# Mutating a nanobody against an XRE family transcriptional regulator

The target, an XRE family transcriptional regulator from Bacillota: MILTEEIENSLKNEAEIDDLLKQIHDMDFSEYIHHLFEKYHLKEADIIRKSGLERTYAYKIIRGEKGKNAKDKIYRLALAMNLTQKETNHLLSLNNAGDLYPHNARDLILLNGLLKKQTVEEVNIELYNHDLEPLKD

The starting nanobody, numbered sequentially: QVQLVESGGGLVQAGGSLRLSCTASGRTSSINSMAWFRQAPGKEREFLATVRWKDDKTYYMDSVKGRFTISRDKGKNTVYLQMDSLKPEDTAVYYCTASAQEPIPTFYWGQGTQVTVSS

This is the structural model for those sequences.
């Protein structure tokens, strides 16, 4: 997978657009999340357990199936995987679930959870402390 | 920095009761809530209950609702977990946590206290 930074650097160095187009692969959600599992040497079973998602449903999400409350469920997976904000928002974008936006109060708490490497339950406590809805499962 | 010290753990027979306590010290004025977690050998750490500082509102996991009660001592930085109708499955290290606004929420953890429920 070619990274956004590599693309930007290549364009700054006057690379031909045709050559870059040959290198770009549109990863779908399933391809990208599996790439992250490999990048971080993660086991799917461990991540699903940490996410608190029902096992069968979690595998459907990982395969890229759309469903209700996808933003919260993808966030649960991202938190369990210790993903960055950029990686998390990329997953959300690939599922059309909407980015974590720092000027939205709930999303700010979720972003803080990623930064501080909080667990799902720690994030839910913070949501509860601010009278906000807990992460859907 | 907030420091948390748990106490009250020990050995108890199934069906019995224990009361855990946890006292916060240090920069305690920013505490928003305190909570109890537990971790059994080979299992993930499990949230149990939390109490919110501003209004004493509580929230419990379904697995302990009705058996465990979280409370705080008004005027102190101490939280309690009353555990009734204990089962061997409740055997774990029990951890106290505090969420503090500094200025972004930060979690602090105690060292844990062992609870062993014999059958």
């Amino acid at each position: 997978m070619i990274l956004t930074e590599e693309i930007e650097n290549s364009l700054k160095n006057e690379a031909e657009i045709d050559d870059l187009l040959k290198q770009i692969h549109d990863m779908d959600f399933s391809e990208y999340i599996h790439h992250l599992f490999e990048k971080y040497h993660l086991k799917e079973a461990d991540i699903i357990r940490k996410s608190g998602l029902e096992r069968t449903y979690a595998y459907k999400i990982i395969r890229g199936e759309k469903g209700k409350n996808a933003k919260d469920k993808i966030y649960r997976l991202a938190l369990a995987m210790n993903l960055t904000q950029k990686e998390t928002n990329h997953l959300l974008s690939l599922n059309n679930a909407g980015d974590l936006y720092p000027h939205n109060a709930r999303d700010l708490i979720l972003l803080n959870g990623l930064l501080k490497k909080q667990t799902v339950e720690e994030v839910n406590i913070e949501l509860y402390n601010h009278d906000l809805e807990p992460l859907k499962d | 920095q907030v420091q948390l010290v748990e106490s009250g753990g020990g050995l108890v027979q199934a069906g019995g009761s224990l009361r855990l306590s946890c006292t916060a010290s240090g920069r305690t004025s920013s505490i928003n809530s305190m909570a109890w977690f537990r971790q059994a050998p080979g299992k993930e750490r499990e949230f149990l209950a939390t109490v919110r500082w501003k209004d004493d509102k509580t929230y419990y996991m379904d697995s302990v609702k009705g058996r465990f009660t979280i409370s705080r001592d008004k005027g102190k930085n101490t939280v309690y977990l009353q555990m009734d109708s204990l089962k061997p499955e409740d055997t774990a290290v029990y951890y106290c946590t505090a969420s503090a606004q500094e200025p972004i929420p930060t979690f602090y953890w105690g060292q844990g206290t062992q609870v062993t429920v014999s059958s």

All structures and binding changes here are predictions, not measurements.

## 1. D56G/S99L/T106D

In the nanobody's CDR3, Ser99 hydrogen-bonds to target Glu126 and Thr106 to target Lys116, while CDR2's Asp56 has no steady partner. Swapped into the starting design, these mutations boost predicted binding, and the mutant becomes the template for what follows.

Leu99 rests against target Glu126 and Asn129, while Gly56 and Asp106 make no lasting contact. The salt bridge to target Asp131 moves from binder Lys54 to Lys57. Leucine may help by covering more surface, but no mutation is tested separately.

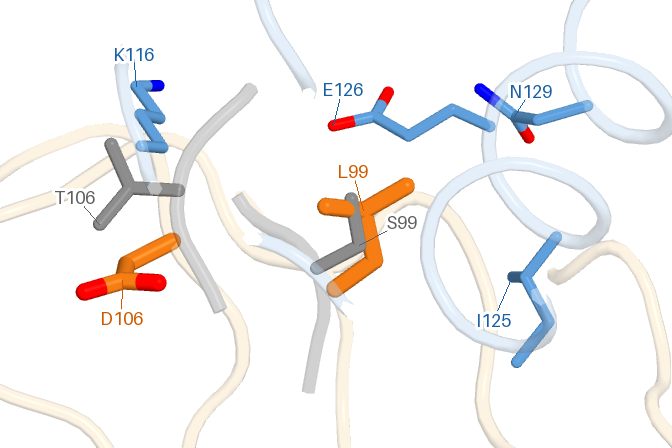
S99L and T106D near target Lys116, Glu126 and Asn129, with old side chains gray, new ones orange and target residues blue. Each close-up shows one of several predicted models, with close polar atoms joined by dashes; the text counts only contacts that most of the models share.

## 2. Y59M/P105E/F107N

Binder Tyr59 lies against target Tyr128, Pro105's backbone hydrogen-bonds to target Lys116, and Phe107 covers target Glu122, Ile125 and Glu126. Here's the deal with this mutant: it is predicted to bind far worse.

No reliable complex emerges. Losing the aromatic rings and putting a glutamate near an acidic helix could both hurt.

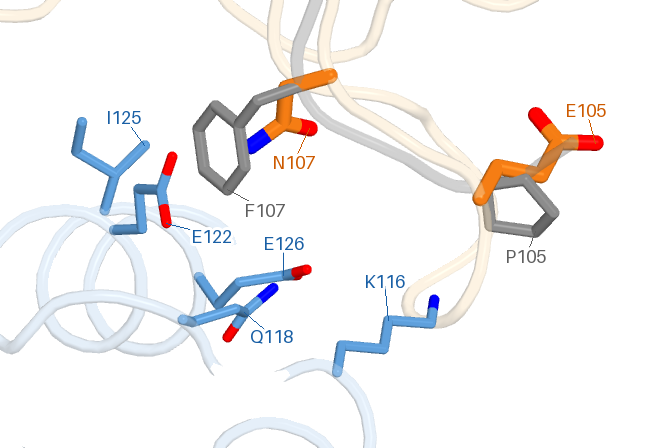
F107N and P105E, overlaid on the template's pose, with target Lys116, Glu122, Ile125 and Glu126.

## 3. N32G/R52K/K57L

CDR1's Asn32 grazes target Asn129. CDR2's Arg52 leans on Asn129 and hydrogen-bonds to its backbone, and both Arg52 and Lys57 form salt bridges with target Asp131. Predicted binding after these mutations: about the same, so the template stays.

Lys52 keeps the salt bridge but not the hydrogen bond, Leu57 loses contact, and Gly32 still grazes Asn129. Binder Asp106 gains a salt bridge to target Lys116, which may offset the losses.

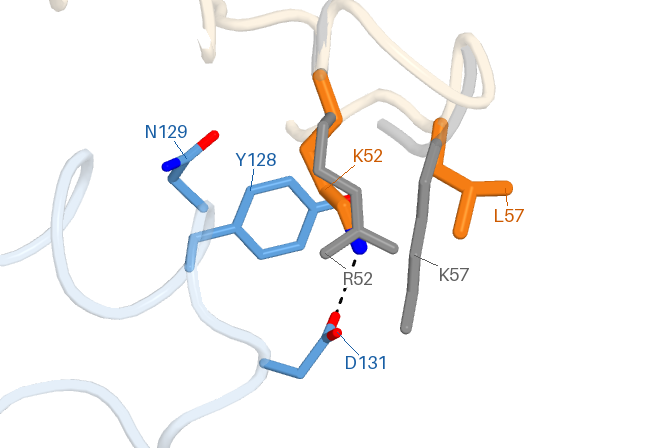
R52K and K57L with target Tyr128, Asn129 and Asp131.

## 4. S33D/Y59N/L99R

Binder Ser33 hydrogen-bonds to target Asn129, Tyr59 meets target Tyr128, and Leu99 covers target Glu126 and Asn129. Swapped into the template, the mutations severely impair predicted binding.

The placement becomes uncertain. Arginine near Glu126 sounds attractive, but new charges can be costly to bury, and Tyr59's ring is gone too.

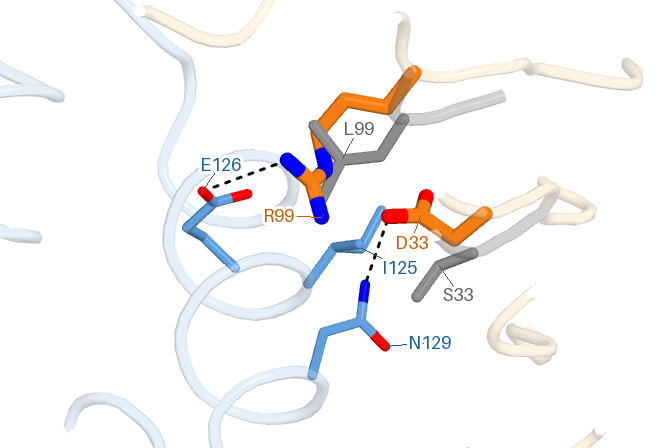
L99R and S33D with target Ile125, Glu126 and Asn129.

## 5. R52L/K57P/P105V

Binder Arg52 and Lys57 pair with target Asp131, while Pro105's backbone holds target Lys116. This mutant is expected to bind far worse.

It has no dependable docking position. Unlike mutant 3, it leaves neither 52 nor 57 positive, a plausible cause, though moving prolines could also reshape both loops.

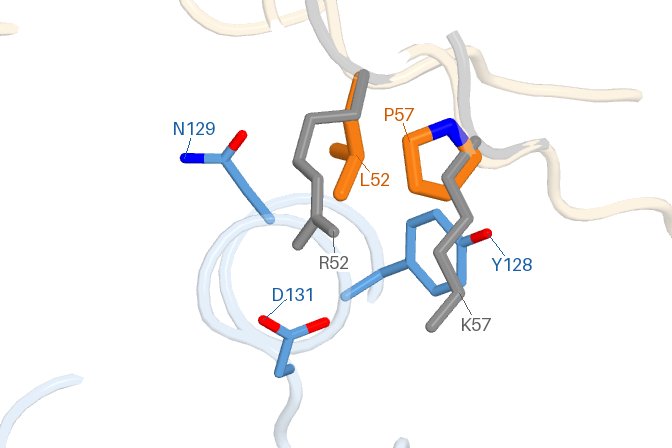
R52L and K57P, overlaid on the template's pose, with target Tyr128, Asn129 and Asp131.

## 6. T50G/R52Y/Y59T

Binder Thr50 touches target Ile125 and Tyr128, Tyr59 also meets Tyr128, and Arg52 engages target Asn129 and Asp131. Predicted binding after these mutations: sharply reduced.

The complex cannot be modelled with confidence. Smaller side chains probably leave Tyr128 poorly covered, and tyrosine cannot replace a salt bridge.

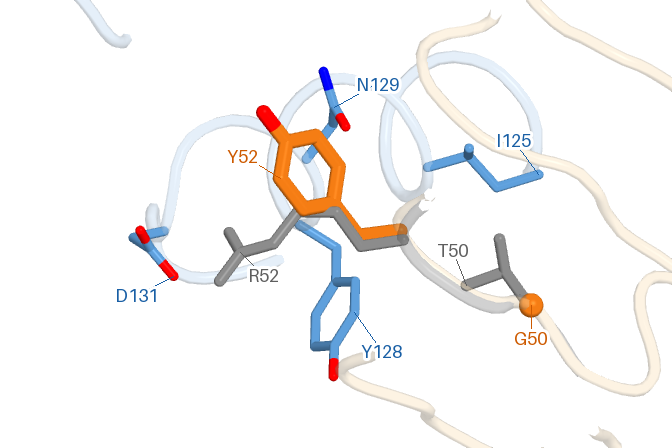
R52Y and T50G, overlaid on the template's pose, with target Ile125, Tyr128, Asn129 and Asp131.

## 7. S33H/R52K/L99T

Binder Ser33, Arg52 and Leu99 all converge on target Asn129. In the template, these replacements greatly weaken modelled binding.

No clear binding mode remains. Lys52 is tolerated in mutant 3, so suspicion falls on the bulkier His33, the shorter Thr99, or the combination.

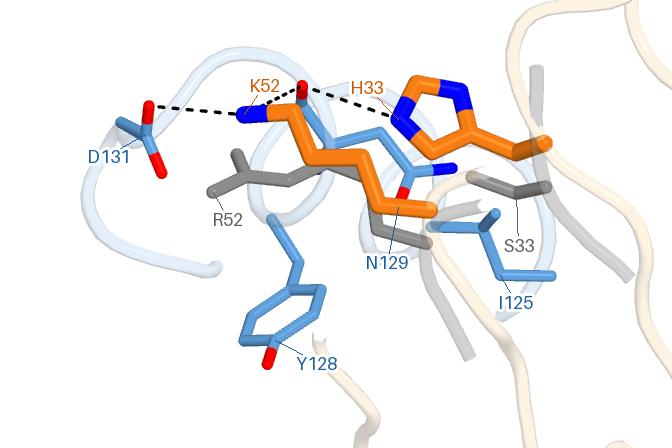
R52K and S33H with target Ile125, Tyr128, Asn129 and Asp131.

## 8. F107M

Binder Phe107 sits against the target helix at Glu122, Ile125 and Glu126. The deal with this single mutant: it is predicted to bind far worse.

The nanobody finds no convincing placement. Methionine is also hydrophobic, which suggests this spot needs the flat, rigid shape of a ring.

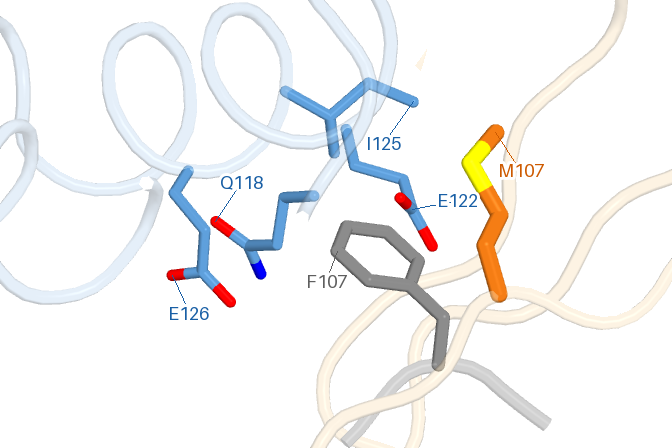
F107M with target Gln118, Glu122, Ile125 and Glu126.

## 9. S33D/R52K/F107D

Binder Ser33 and Arg52 hydrogen-bond to target Asn129, and Phe107 lies between target Glu122 and Glu126. Expected binding after these mutations: greatly reduced.

There is no trustworthy structure to inspect. Asp107 would remove the ring and put negative charge between glutamates, though the other mutations may contribute.

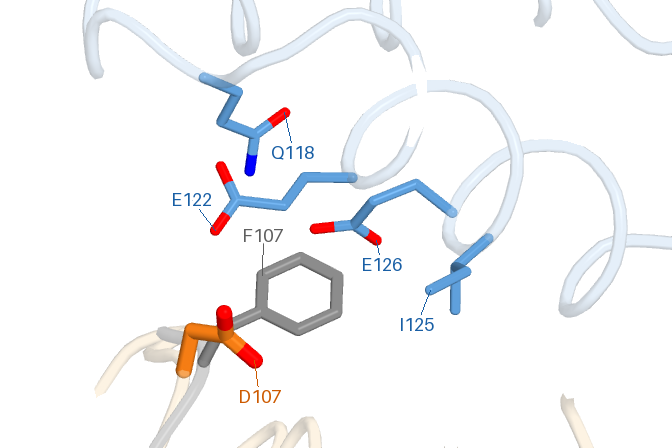
F107D, overlaid on the template's pose, with target Gln118, Glu122, Ile125 and Glu126.

## 10. N32M/Q101E/F107H

Binder Asn32 brushes target Asn129, Gln101 has no steady partner, and Phe107 covers target Glu122, Ile125 and Glu126. Swapped in together, the mutations boost predicted binding, making this the new template.

His107 contacts target Gln118, Glu122 and Ile125 and hydrogen-bonds to the Glu122 backbone. Met32 skims target Asn129 and His130, and Glu101 stays unengaged. Binder Pro105 switches its backbone hydrogen bond from target Lys116 to Asn112. A ring that also hydrogen-bonds is an appealing explanation, but His107 is not tested alone.

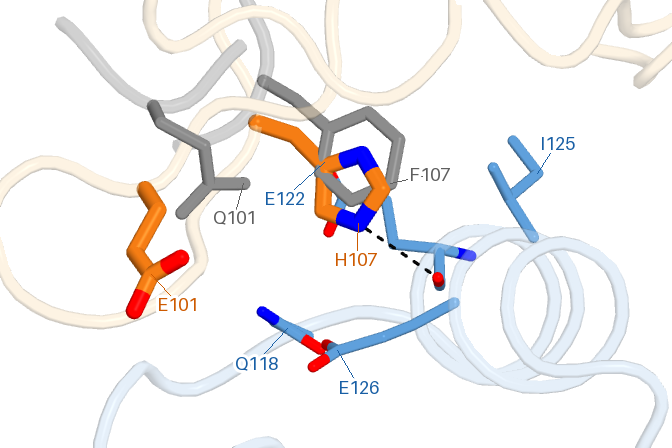
F107H and Q101E with target Gln118, Glu122, Ile125 and Glu126.

## 11. I104Y

CDR3's Ile104 rests against target Lys116. This mutant is predicted to bind about the same and is not kept.

Tyr104 only brushes target Asn112 and Lys116, so its extra bulk apparently finds little to hold.

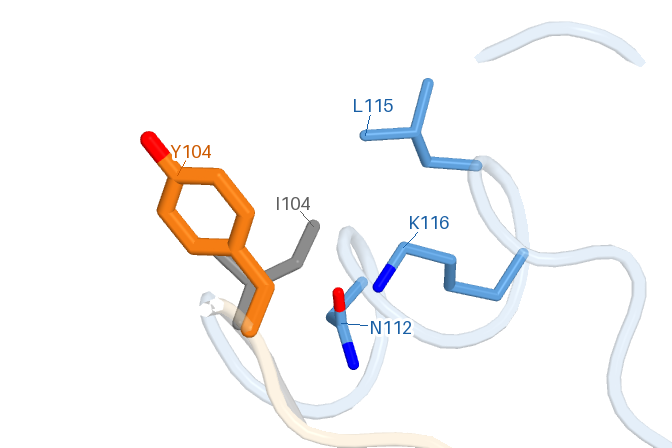
I104Y with target Asn112, Leu115 and Lys116.

## 12. R52Y

Binder Arg52 hydrogen-bonds to the backbone of target Asn129 and pairs with target Asp131. Predicted binding after R52Y: sharply reduced.

No reliable complex forms, and this time one mutation is responsible. Since lysine is tolerated in mutant 3, the position probably needs a long, flexible, positive side chain.

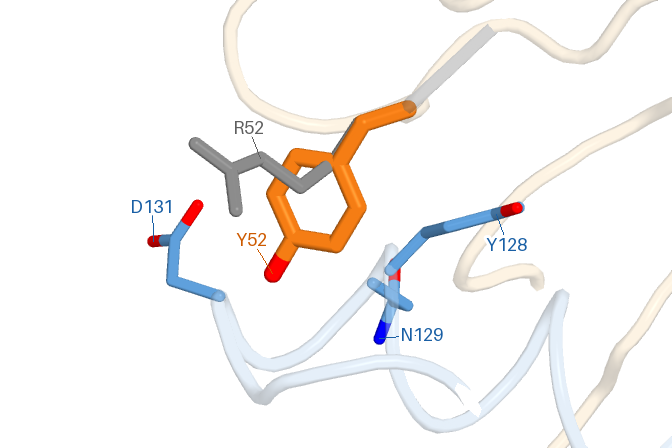
R52Y, overlaid on the template's pose, with target Tyr128, Asn129 and Asp131.

## 13. Y59F/D106K/H107D

Binder Tyr59 meets target Tyr128, Asp106 now lies against target Lys116, and His107 contacts target Gln118, Glu122 and Ile125. Swapped into the template, the mutations severely impair predicted binding.

The docking is unresolved. Lys106 and Asp107 would each face a like charge, so this says little about the conservative Y59F.

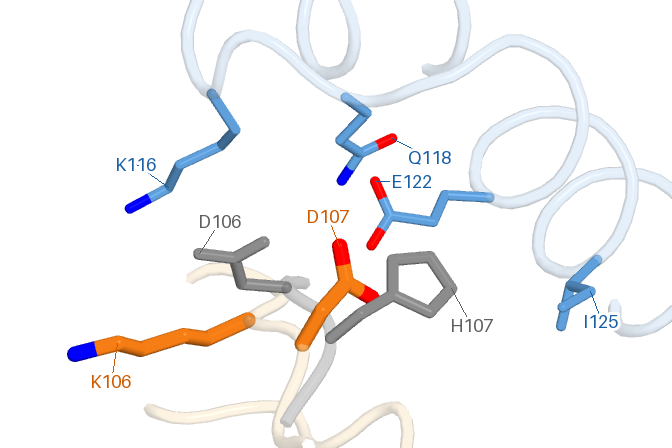
H107D and D106K, overlaid on the template's pose, with target Lys116, Gln118, Glu122 and Ile125.

## 14. L99T/D106K/H107F

Binder Leu99 covers target Glu126 and Asn129, Asp106 touches target Lys116, and His107 hydrogen-bonds to the backbone of target Glu122. Here's the deal: this mutant is expected to bind far worse.

Thr99 only skims the helix, Lys106 has no steady partner, and Phe107 resumes its old contacts without the hydrogen bond. Binder Pro105 also loses its bond to target Asn112. Earlier templates carry Phe107, so looser packing at 99 and repulsion between Lys106 and target Lys116 may add to the loss.

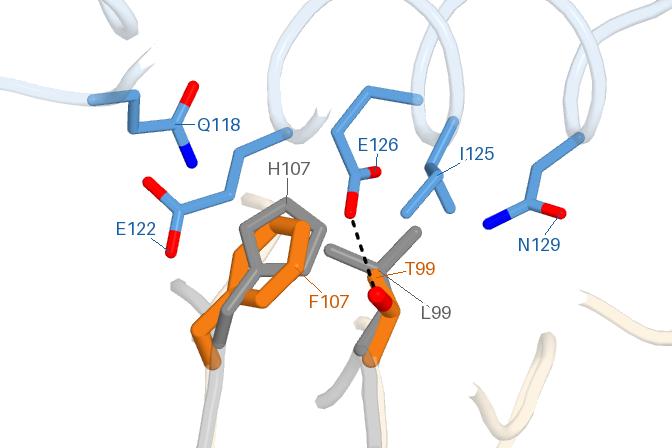
H107F and L99T with target Gln118, Glu122, Ile125, Glu126 and Asn129.

## 15. I104L

Binder Ile104 lies against target Lys116. Predicted binding after I104L: improved, and the mutant becomes the template.

Leu104 touches the same lysine. Elsewhere, binder Tyr59 gains a hydrogen bond to target Tyr128, and Trp109 loses its packing against target Glu122. Leucine's different branching may let the loop settle better, but the local contacts don't explain the gain.

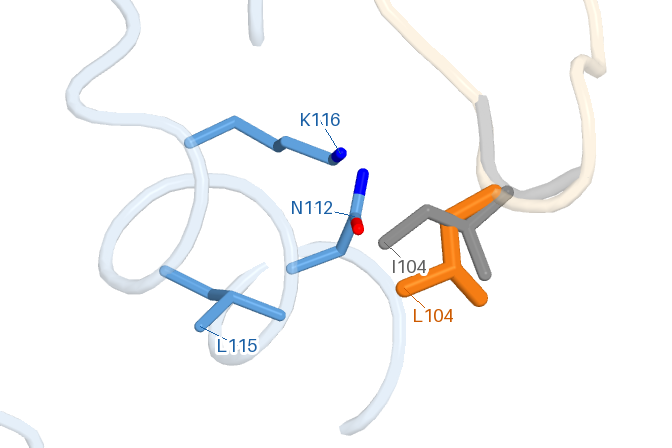
I104L with target Asn112, Leu115 and Lys116.

## 16. S33Y

Binder Ser33 now makes only light contact with target Ile125 and Asn129. Swapped into the template, S33Y severely impairs predicted binding.

The model cannot place the nanobody confidently. Space is probably tight here, which also fits the poor results of the Asp33 and His33 mutants.

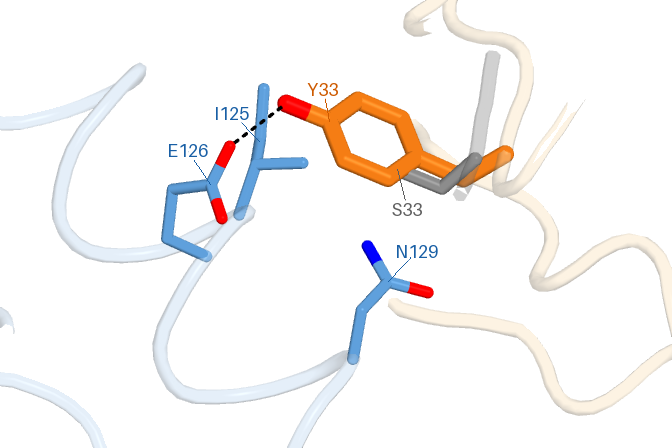
S33Y with target Ile125, Glu126 and Asn129.

## What the target wants

The best design is mutant 15, carrying N32M/D56G/S99L/Q101E/I104L/T106D/F107H: QVQLVESGGGLVQAGGSLRLSCTASGRTSSIMSMAWFRQAPGKEREFLATVRWKDGKTYYMDSVKGRFTISRDKGKNTVYLQMDSLKPEDTAVYYCTALAEEPLPDHYWGQGTQVTVSS

It is predicted to bind far better than the starting nanobody, with a confidently modelled interface.

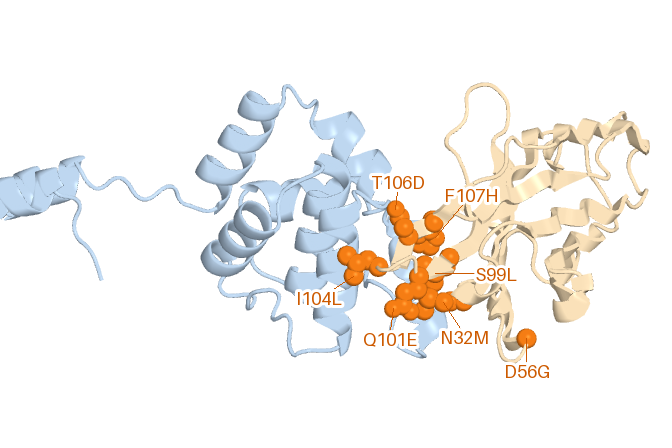
The final complex, with the target pale blue, the nanobody pale orange and side chains that differ from the start as orange spheres.

The predictions favor covering the target helix from Glu121 to Asn129 with rings and nonpolar side chains. That means a ring at binder 107, preferably histidine, along with Leu99 against target Glu126 and Asn129 and Tyr59 against target Tyr128, although the evidence for these particular choices comes from combined mutations. Framework Phe37 and Phe47 cover target Glu121 and Ile125, Trp109 hydrogen-bonds to target Glu122, and Glu44 pairs with target Arg49, all untested by mutation.

At the edges, the predictions favor a positive residue at binder 52 for target Asp131, and Leu104, Pro105 and Asp106 facing target Asn112, Lys116 and Gln118. They disfavor bulk at binder 33, losing the charge at 52 or the ring at 107, and, less certainly, shrinking Leu99 or placing lysine at 106.